The binder, a nanobody, covered a surface of strands and loops on a PH domain-containing protein from Carnobacterium, where hydrophobic side chains lay among basic and acidic ones. All structures and binding outcomes described here were computed rather than measured.

Target sequence: MKEDVIVNYLDRHGLEAKTGSTILVERKTRNRKWYAALLGKNETEKIYLNFGKKEFVILPLVQDSMALIEGDYAQVPLLEVKSIYFKKQPNHYTLIIQYNDATADDDRIKKYKVPKEVADSPWHKQNLANLIERYGLKEPK

Starting nanobody sequence: QLQLVESGGGLVQAGGSMRLSCAASRNIKLLSMGWHRQAPGKQRELVAKINGEKIYYADSVKGRFTISRDNTKNTVYLQMNSLKVEDTAVYYCAARRRIDYDYYWGQGTQVTVSS

This is the structural model for those sequences.
């Protein structure tokens, strides 16, 4: 998929469209009986993230076709985010986003698995490098 | 844990009306709430979404469906009017914290529109 498809989607929905800031990531699915019927039996879900100046956008995908879902996106204002950073792993990166307002029930930390490269999407590798430079790389402890 | 329970589905004739309800186990004031549907052999689609005062409808349902919510009852509704056979699907309630962005899904309720 060309990044222009993603940028054009953002533009059609009146969102901040930023070429050069889209990456493909994986998040853990909520493994409930009903989720399996809706999302399949996959343990992870692939999504796009697009990072702008004032917000980033979460773009869920149809997992079989990798198609964008019309109208199905979330805007995350960066003012609501405490930190964004990457950790290097042997075969991938982990993207860590900590939101404000952690509670006893919810530490507000989200982790995404980020492949180093994506087949047929060479823009991912360059965009990932740009985002690591922007947000930083921390060593695991 | 947030739990979502759909109700109100069933069989209806084309041209008819039906209201779906989605009861949440926790306060929904700060959530983005939505309805998705999936027909056999088709891709999941977002039907309607409500986030604060912002409302989205799929083009295929505009003017026929209305999403609303009652924060005091922690319930979201989908009023479906002028139903078509093409509206036949399992309808799922979905919630997402505005800040947290993980999805919470209900079990689904079948809507069948007969000609």
């Amino acid at each position: 998929m060309k990044e222009d498809v993603i940028v054009n989607y953002l533009d059609r929905h009146g969102l901040e469209a930023k070429t050069g800031s889209t990456i493909l990531v994986e998040r853990k699915t909520r493994n409930r009986k009903w989720y399996a019927a809706l999302l399949g039996k996959n343990e992870t879900e692939k999504i796009y993230l697009n990072f702008g100046k004032k917000e980033f956008v979460i773009l869920p995908l149809v997992q079989d076709s990798m198609a964008l879902i019309e109208g199905d996106y979330a805007q995350v204002p960066l003012l609501e985010v405490k930190s964004i950073y990457f950790k290097k792993q042997p075969n991938h990166y982990t993207l860590i986003i900590q939101y404000n307002d952690a509670t006893a029930d919810d530490d507000r930390i989200k982790k995404y698995k980020v492949p180093k490269e994506v087949a047929d999407s060479p823009w991912h590798k360059q965009n990932l490098a740009n985002l690591i430079e922007r947000y930083g790389l921390k060593e695991p402890k | 844990q947030l739990q979502l329970v759909e109700s109100g589905g069933g069989l209806v004739q084309a041209g008819g009306s039906m209201r779906l309800s989605c009861a949440a186990s926790r306060n929904i004031k700060l959530l983005s709430m939505g309805w998705h549907r999936q027909a056999p052999g088709k891709q999941r689609e977002l039907v309607a979404k409500i986030n604060g005062e912002k409302i989205y409808y799929a083009d295929s349902v505009k003017g026929r469906f209305t999403i609303s919510r009652d924060n005091t009852k922690n319930t979201v509704y989908l009023q479906m009017n002028s139903l078509k056979v093409e509206d036949t699907a399992v309808y799922y309630c979905a919630a997402r914290r505005r800040i947290d962005y993980d999805y919470y899904w209900g079990q689904g309720t079948q809507v069948t529109v007969s000609s």

Residues were numbered sequentially along each chain, without an antibody scheme. Replacements lay in the binder's CDR3 loop unless noted.

Trial 1 put histidine in place of Arg26 in CDR1, tyrosine in place of Arg98 and serine in place of Asp100, a change predicted to destabilize binding. Position 26 had no steady contact either way. The other replacements removed salt bridges to target Glu80 and Lys110, respectively, which probably outweighed new packing elsewhere.

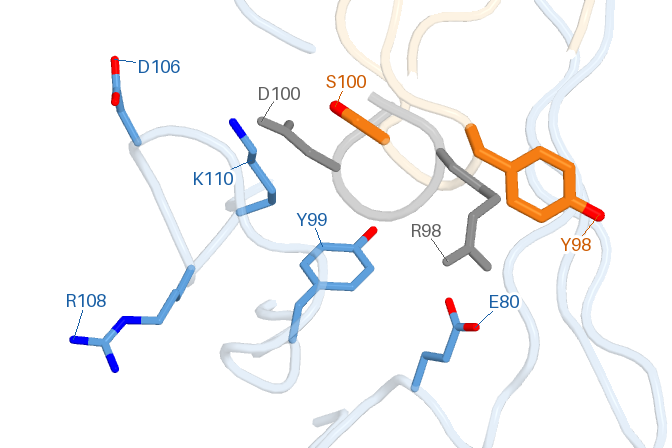
Serine for Asp100 and tyrosine for Arg98 near target Glu80 and Lys110, with old side chains gray, new ones orange and target residues blue. Each close-up shows one of several predicted models, with close polar atoms joined by dashes; the text follows the consensus of the predictions, so the two can differ.

With tryptophan in place of Asp102 in trial 2, the modelled association seemed to deteriorate. The aspartate had paired with target Arg30, whereas the bulky, neutral indole found no steady partner, suggesting that charge mattered here. Binder Arg44 also lost its salt bridge to target Asp72.

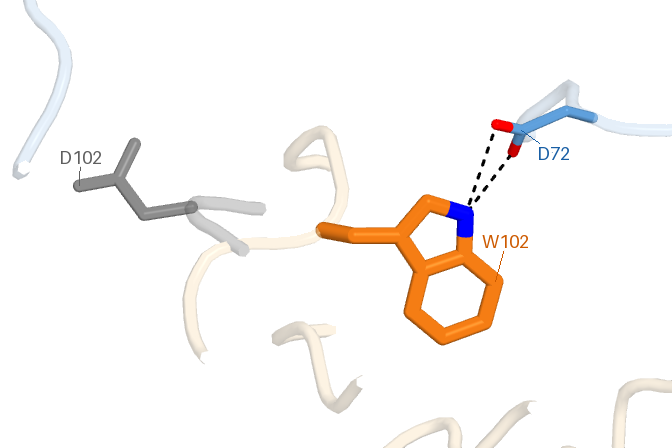
Tryptophan for Asp102, with target Asp72 and the old binder laid onto the new pose.

Judged against the running best, tyrosine in place of Arg97, glutamate in place of Asp100 and valine in place of Tyr104 conferred greatly diminished predicted binding in trial 3. The original residues had engaged target Asp106, Lys110 and Arg30, respectively. The variant could not be placed reliably, so its contacts offered no explanation.

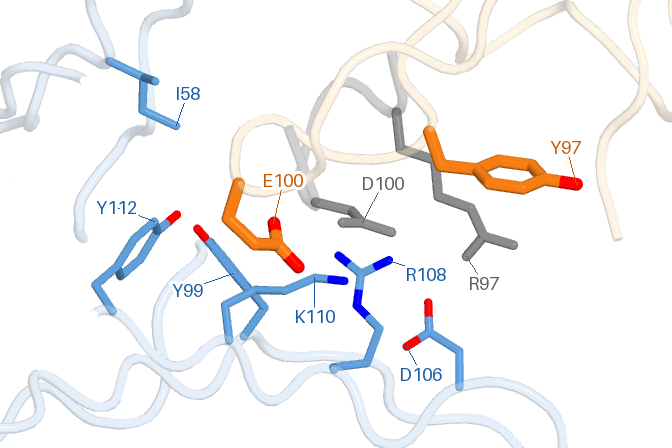
Glutamate for Asp100 and tyrosine for Arg97, laid onto the earlier pose near target Asp106 and Lys110.

The trial 4 variant, with tyrosine in place of Ile99, glutamate in place of Asp102 and glutamine in place of Tyr104, was far inferior to the running best in computed binding. The new tyrosine hydrogen-bonded to target Glu80, and the glutamate kept the salt bridge to target Arg30. Position 104, however, lost its hydrogen bond and packing with that arginine, and two salt bridges disappeared elsewhere, perhaps outweighing the gains.

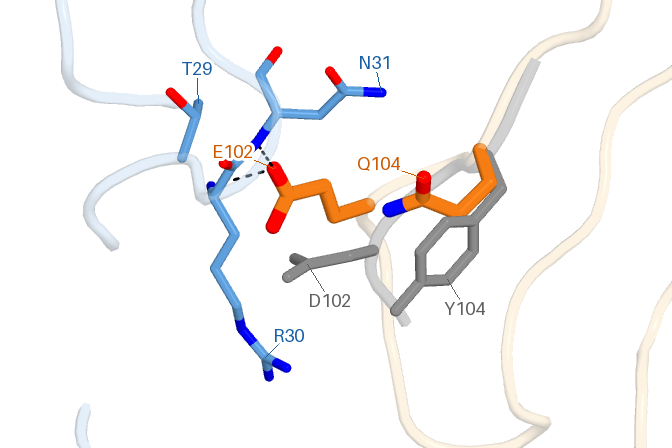
Glutamate for Asp102 and glutamine for Tyr104 near target Arg30 and Asn31, with the old binder laid onto the new pose.

After trial 5 put leucine in place of Asp100 and glutamine in place of Tyr104, predicted affinity was essentially unchanged. Interactions with target Lys110 and Arg30 dwindled to glancing contacts, which left the tolerance unexplained. The starting design remained the running best.

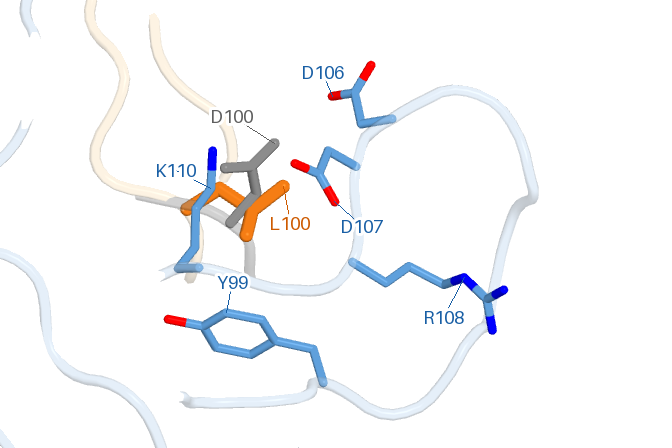
Leucine for Asp100 near target Asp106, Asp107 and Lys110.

Trial 6 put leucine in place of each of Arg97, Ile99 and Tyr101, and the computed verdict was strongly destabilizing for binding. Binder Tyr101 had rested against target Ile58, Ala74, Val76 and Tyr99. Leucine may have covered this largely hydrophobic patch poorly, but no dependable pose emerged, and the three effects could not be separated.

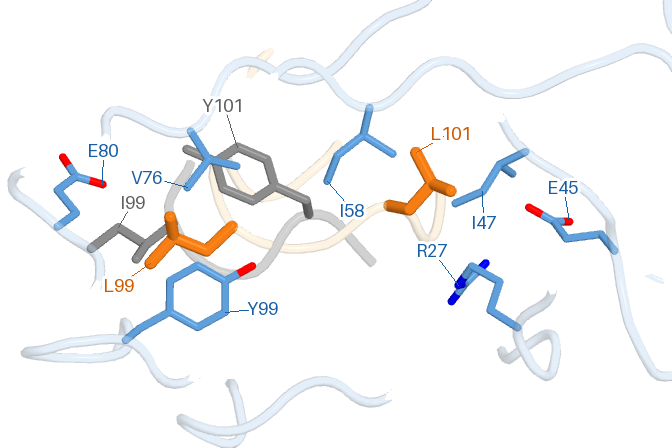
Leucines for Tyr101 and Ile99 near target Ile58, Val76 and Tyr99.

With glutamate in place of Arg97 and lysine in place of Tyr103 in trial 7, the modelled association seemed to deteriorate sharply. The old residues had contacted target Asp106 and Asp72, respectively, and the variant's placement was uncertain. Reversing the charge beside target Asp106 may have introduced repulsion.

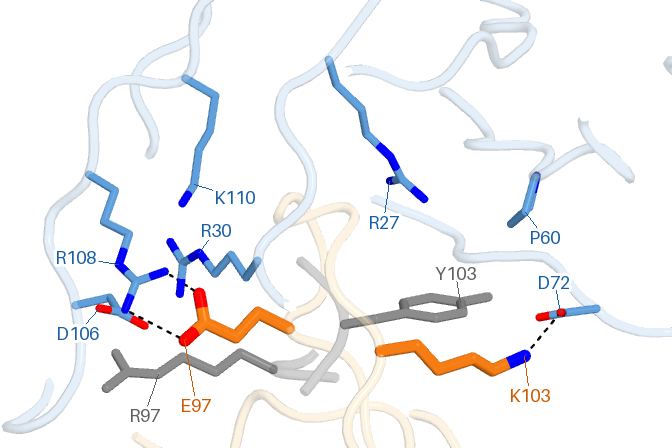
Lysine for Tyr103 and glutamate for Arg97 near target Asp72 and Asp106.

Judged against the running best, arginine in place of Tyr103 conferred improved predicted binding in trial 8. A hydrogen bond and packing with target Asp72 gave way to a salt bridge, suggesting that this carboxylate favored a positive partner. Binder Arg97 lost its pairing with target Asp106. The replacement was carried forward.

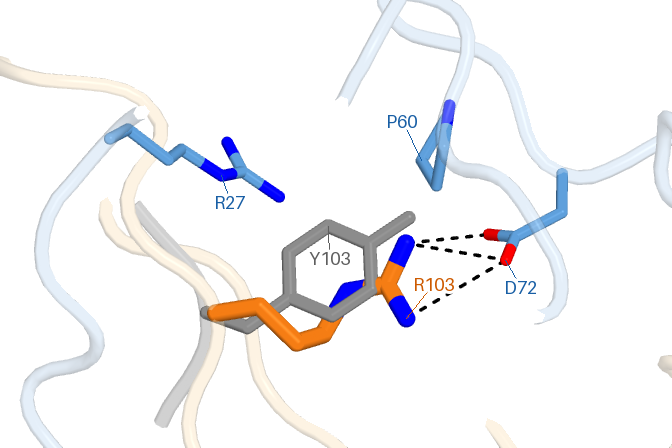
Arginine for Tyr103 near target Arg27, Pro60 and Asp72.

The trial 9 variant, with asparagine in place of Tyr56 in CDR2, histidine in place of Arg98 and arginine in place of Asp100, was far inferior to the running best in computed binding. Binder Tyr56 had lain against target Gly71, while the other two residues had only grazed the surface. Lost packing or repulsion from target Lys110 was plausible, but no reliable pose supported either.

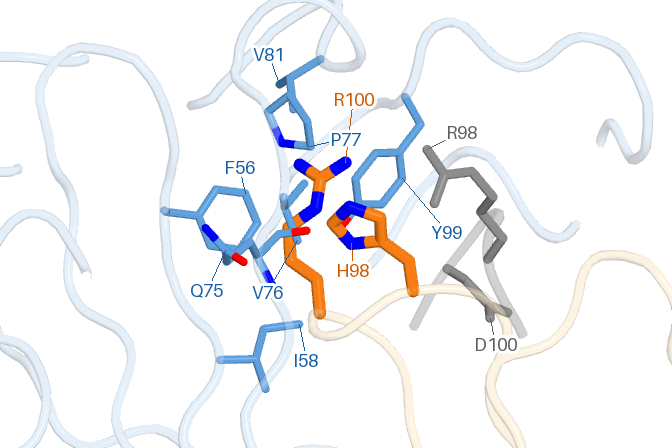
Arginine for Asp100 and histidine for Arg98, laid onto the earlier pose near target Ile58, Val76 and Tyr99.

After trial 10 put tryptophan in place of Arg96, glutamate in place of Arg98 and proline in place of Arg103, predicted affinity improved. Positions 96 and 103 both gave up salt bridges to target Asp72, and the tryptophan made no steady contact. Meanwhile, binder Glu98 settled against target Ala74, and binder Tyr101 gained packing and a hydrogen bond with target Asp72. This rearrangement may have compensated, although no replacement could be credited alone. All three were kept.

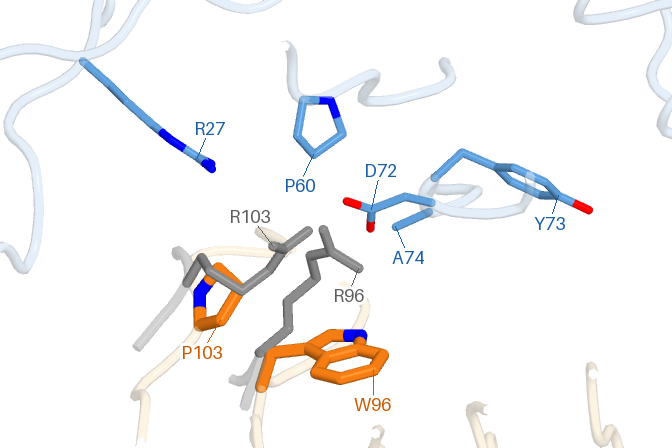
Proline for Arg103 and tryptophan for Arg96 near target Asp72 and Ala74.

Trial 11 put arginine in place of Lys54 in CDR2 and lysine in place of Pro103, a change predicted to stabilize binding. Position 54 had no steady contact before or after. Where proline had only brushed the target, lysine formed a salt bridge to its Asp72, making it the likelier contributor, although binder Arg44 lost that same partner. Binder Asp102 also gained a salt bridge to target Arg27. Both replacements entered the running best.

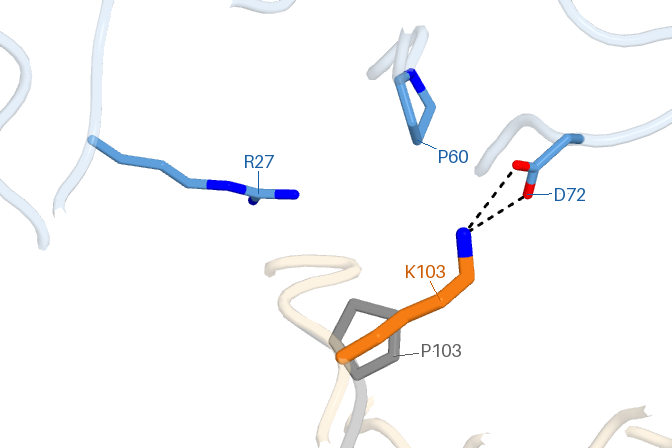
Lysine for Pro103 near target Arg27, Pro60 and Asp72.

With arginine in place of Asp100 in trial 12, the modelled association seemed to deteriorate. By then, the aspartate bridged both target Arg30 and Lys110. Arginine paired with target Asp106 instead, apparently an inadequate exchange in this version of the loop.

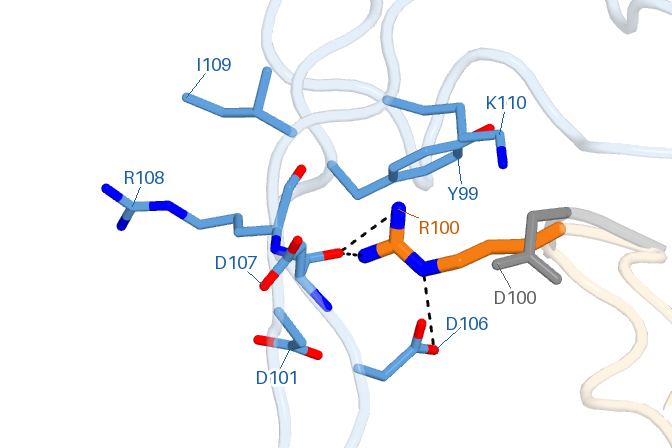
Arginine for Asp100 near target Tyr99, Asp106 and Lys110.

Judged against the running best, leucine in place of Asp100 and alanine in place of Tyr104 conferred diminished predicted binding in trial 13. Leucine lay against target Tyr99 and Lys110 but could form no salt bridges, and alanine lost the tyrosine's hold on target Arg30. Since leucine had been tolerated in trial 5, the cost may have come from the alanine or from the aspartate's expanded role.

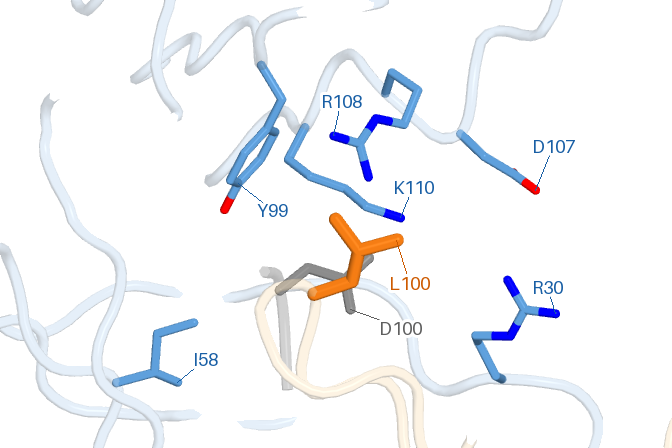
Leucine for Asp100 near target Arg30, Tyr99 and Lys110.

The trial 14 variant, with asparagine in place of Arg97, was about level with the running best in computed binding and was not kept. Arginine had hydrogen-bonded to the backbone of target Asp107 while sitting near the like charge of target Arg108. Asparagine only skimmed target Thr103, so the lost bond and relieved repulsion may have cancelled.

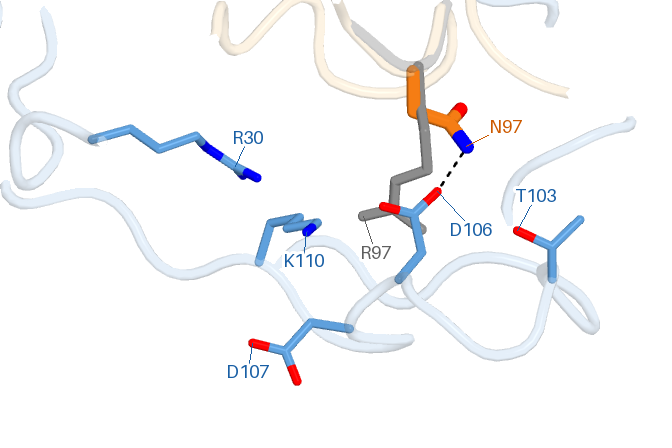
Asparagine for Arg97 near target Thr103 and Asp107.

After trial 15 put phenylalanine in place of Tyr101 and leucine in place of Lys103, predicted affinity was reduced. Phenylalanine preserved the ring's packing but, lacking a hydroxyl, lost hydrogen bonds to target Asp72 and the backbone of target Tyr73. Leucine gave up the salt bridge to target Asp72. Either polar loss could have been responsible.

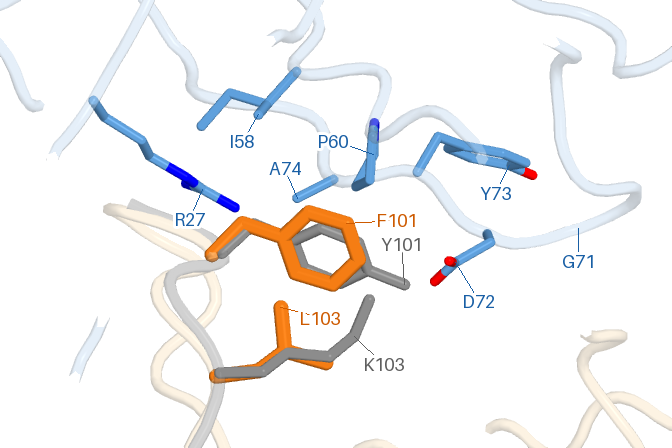
Phenylalanine for Tyr101 and leucine for Lys103 near target Ile58, Asp72 and Tyr73.

The best design overall came from trial 11 and was predicted to bind far better than the start, from which it differed by Arg54, Trp96, Glu98 and Lys103.

Final nanobody sequence: QLQLVESGGGLVQAGGSMRLSCAASRNIKLLSMGWHRQAPGKQRELVAKINGERIYYADSVKGRFTISRDNTKNTVYLQMNSLKVEDTAVYYCAAWREIDYDKYWGQGTQVTVSS

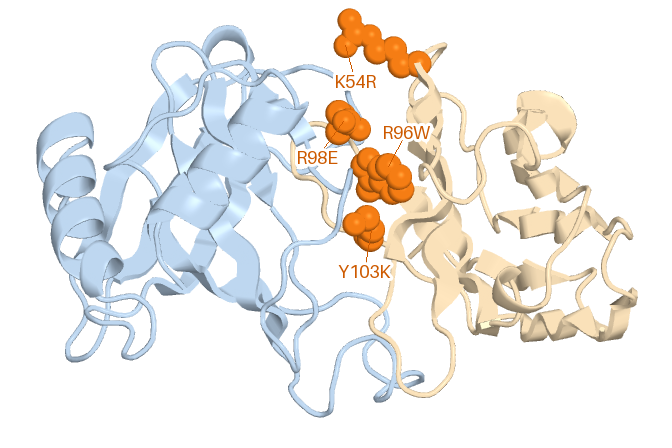
The final complex, with the target pale blue, the binder pale orange and side chains that differ from the start as orange spheres.

The predictions favored an interface carried by binder positions 99 to 104. Isoleucine at 99 lay against target Tyr99, and aspartates at 100 and 102 met the target's basic cluster of Arg27, Arg30 and Lys110. Tyrosine at 101 offered a ring to target Ile58, Pro60 and Ala74 and a hydroxyl to target Asp72. That acid also suited lysine or arginine at 103, although one improved design did without either. Tyrosine at 104 held target Arg30. Outside CDR3, binder Leu46, Lys49 and Tyr56 met the loop around target Gly71, while binder Tyr92 and Trp105 covered target Leu38.

The clearest choices to avoid were arginine at binder position 100 and tryptophan at 102, each unfavorable alone. Removing the tyrosines at 101 or 104, or placing an acid at 97, appeared risky, but these were tested only alongside other replacements.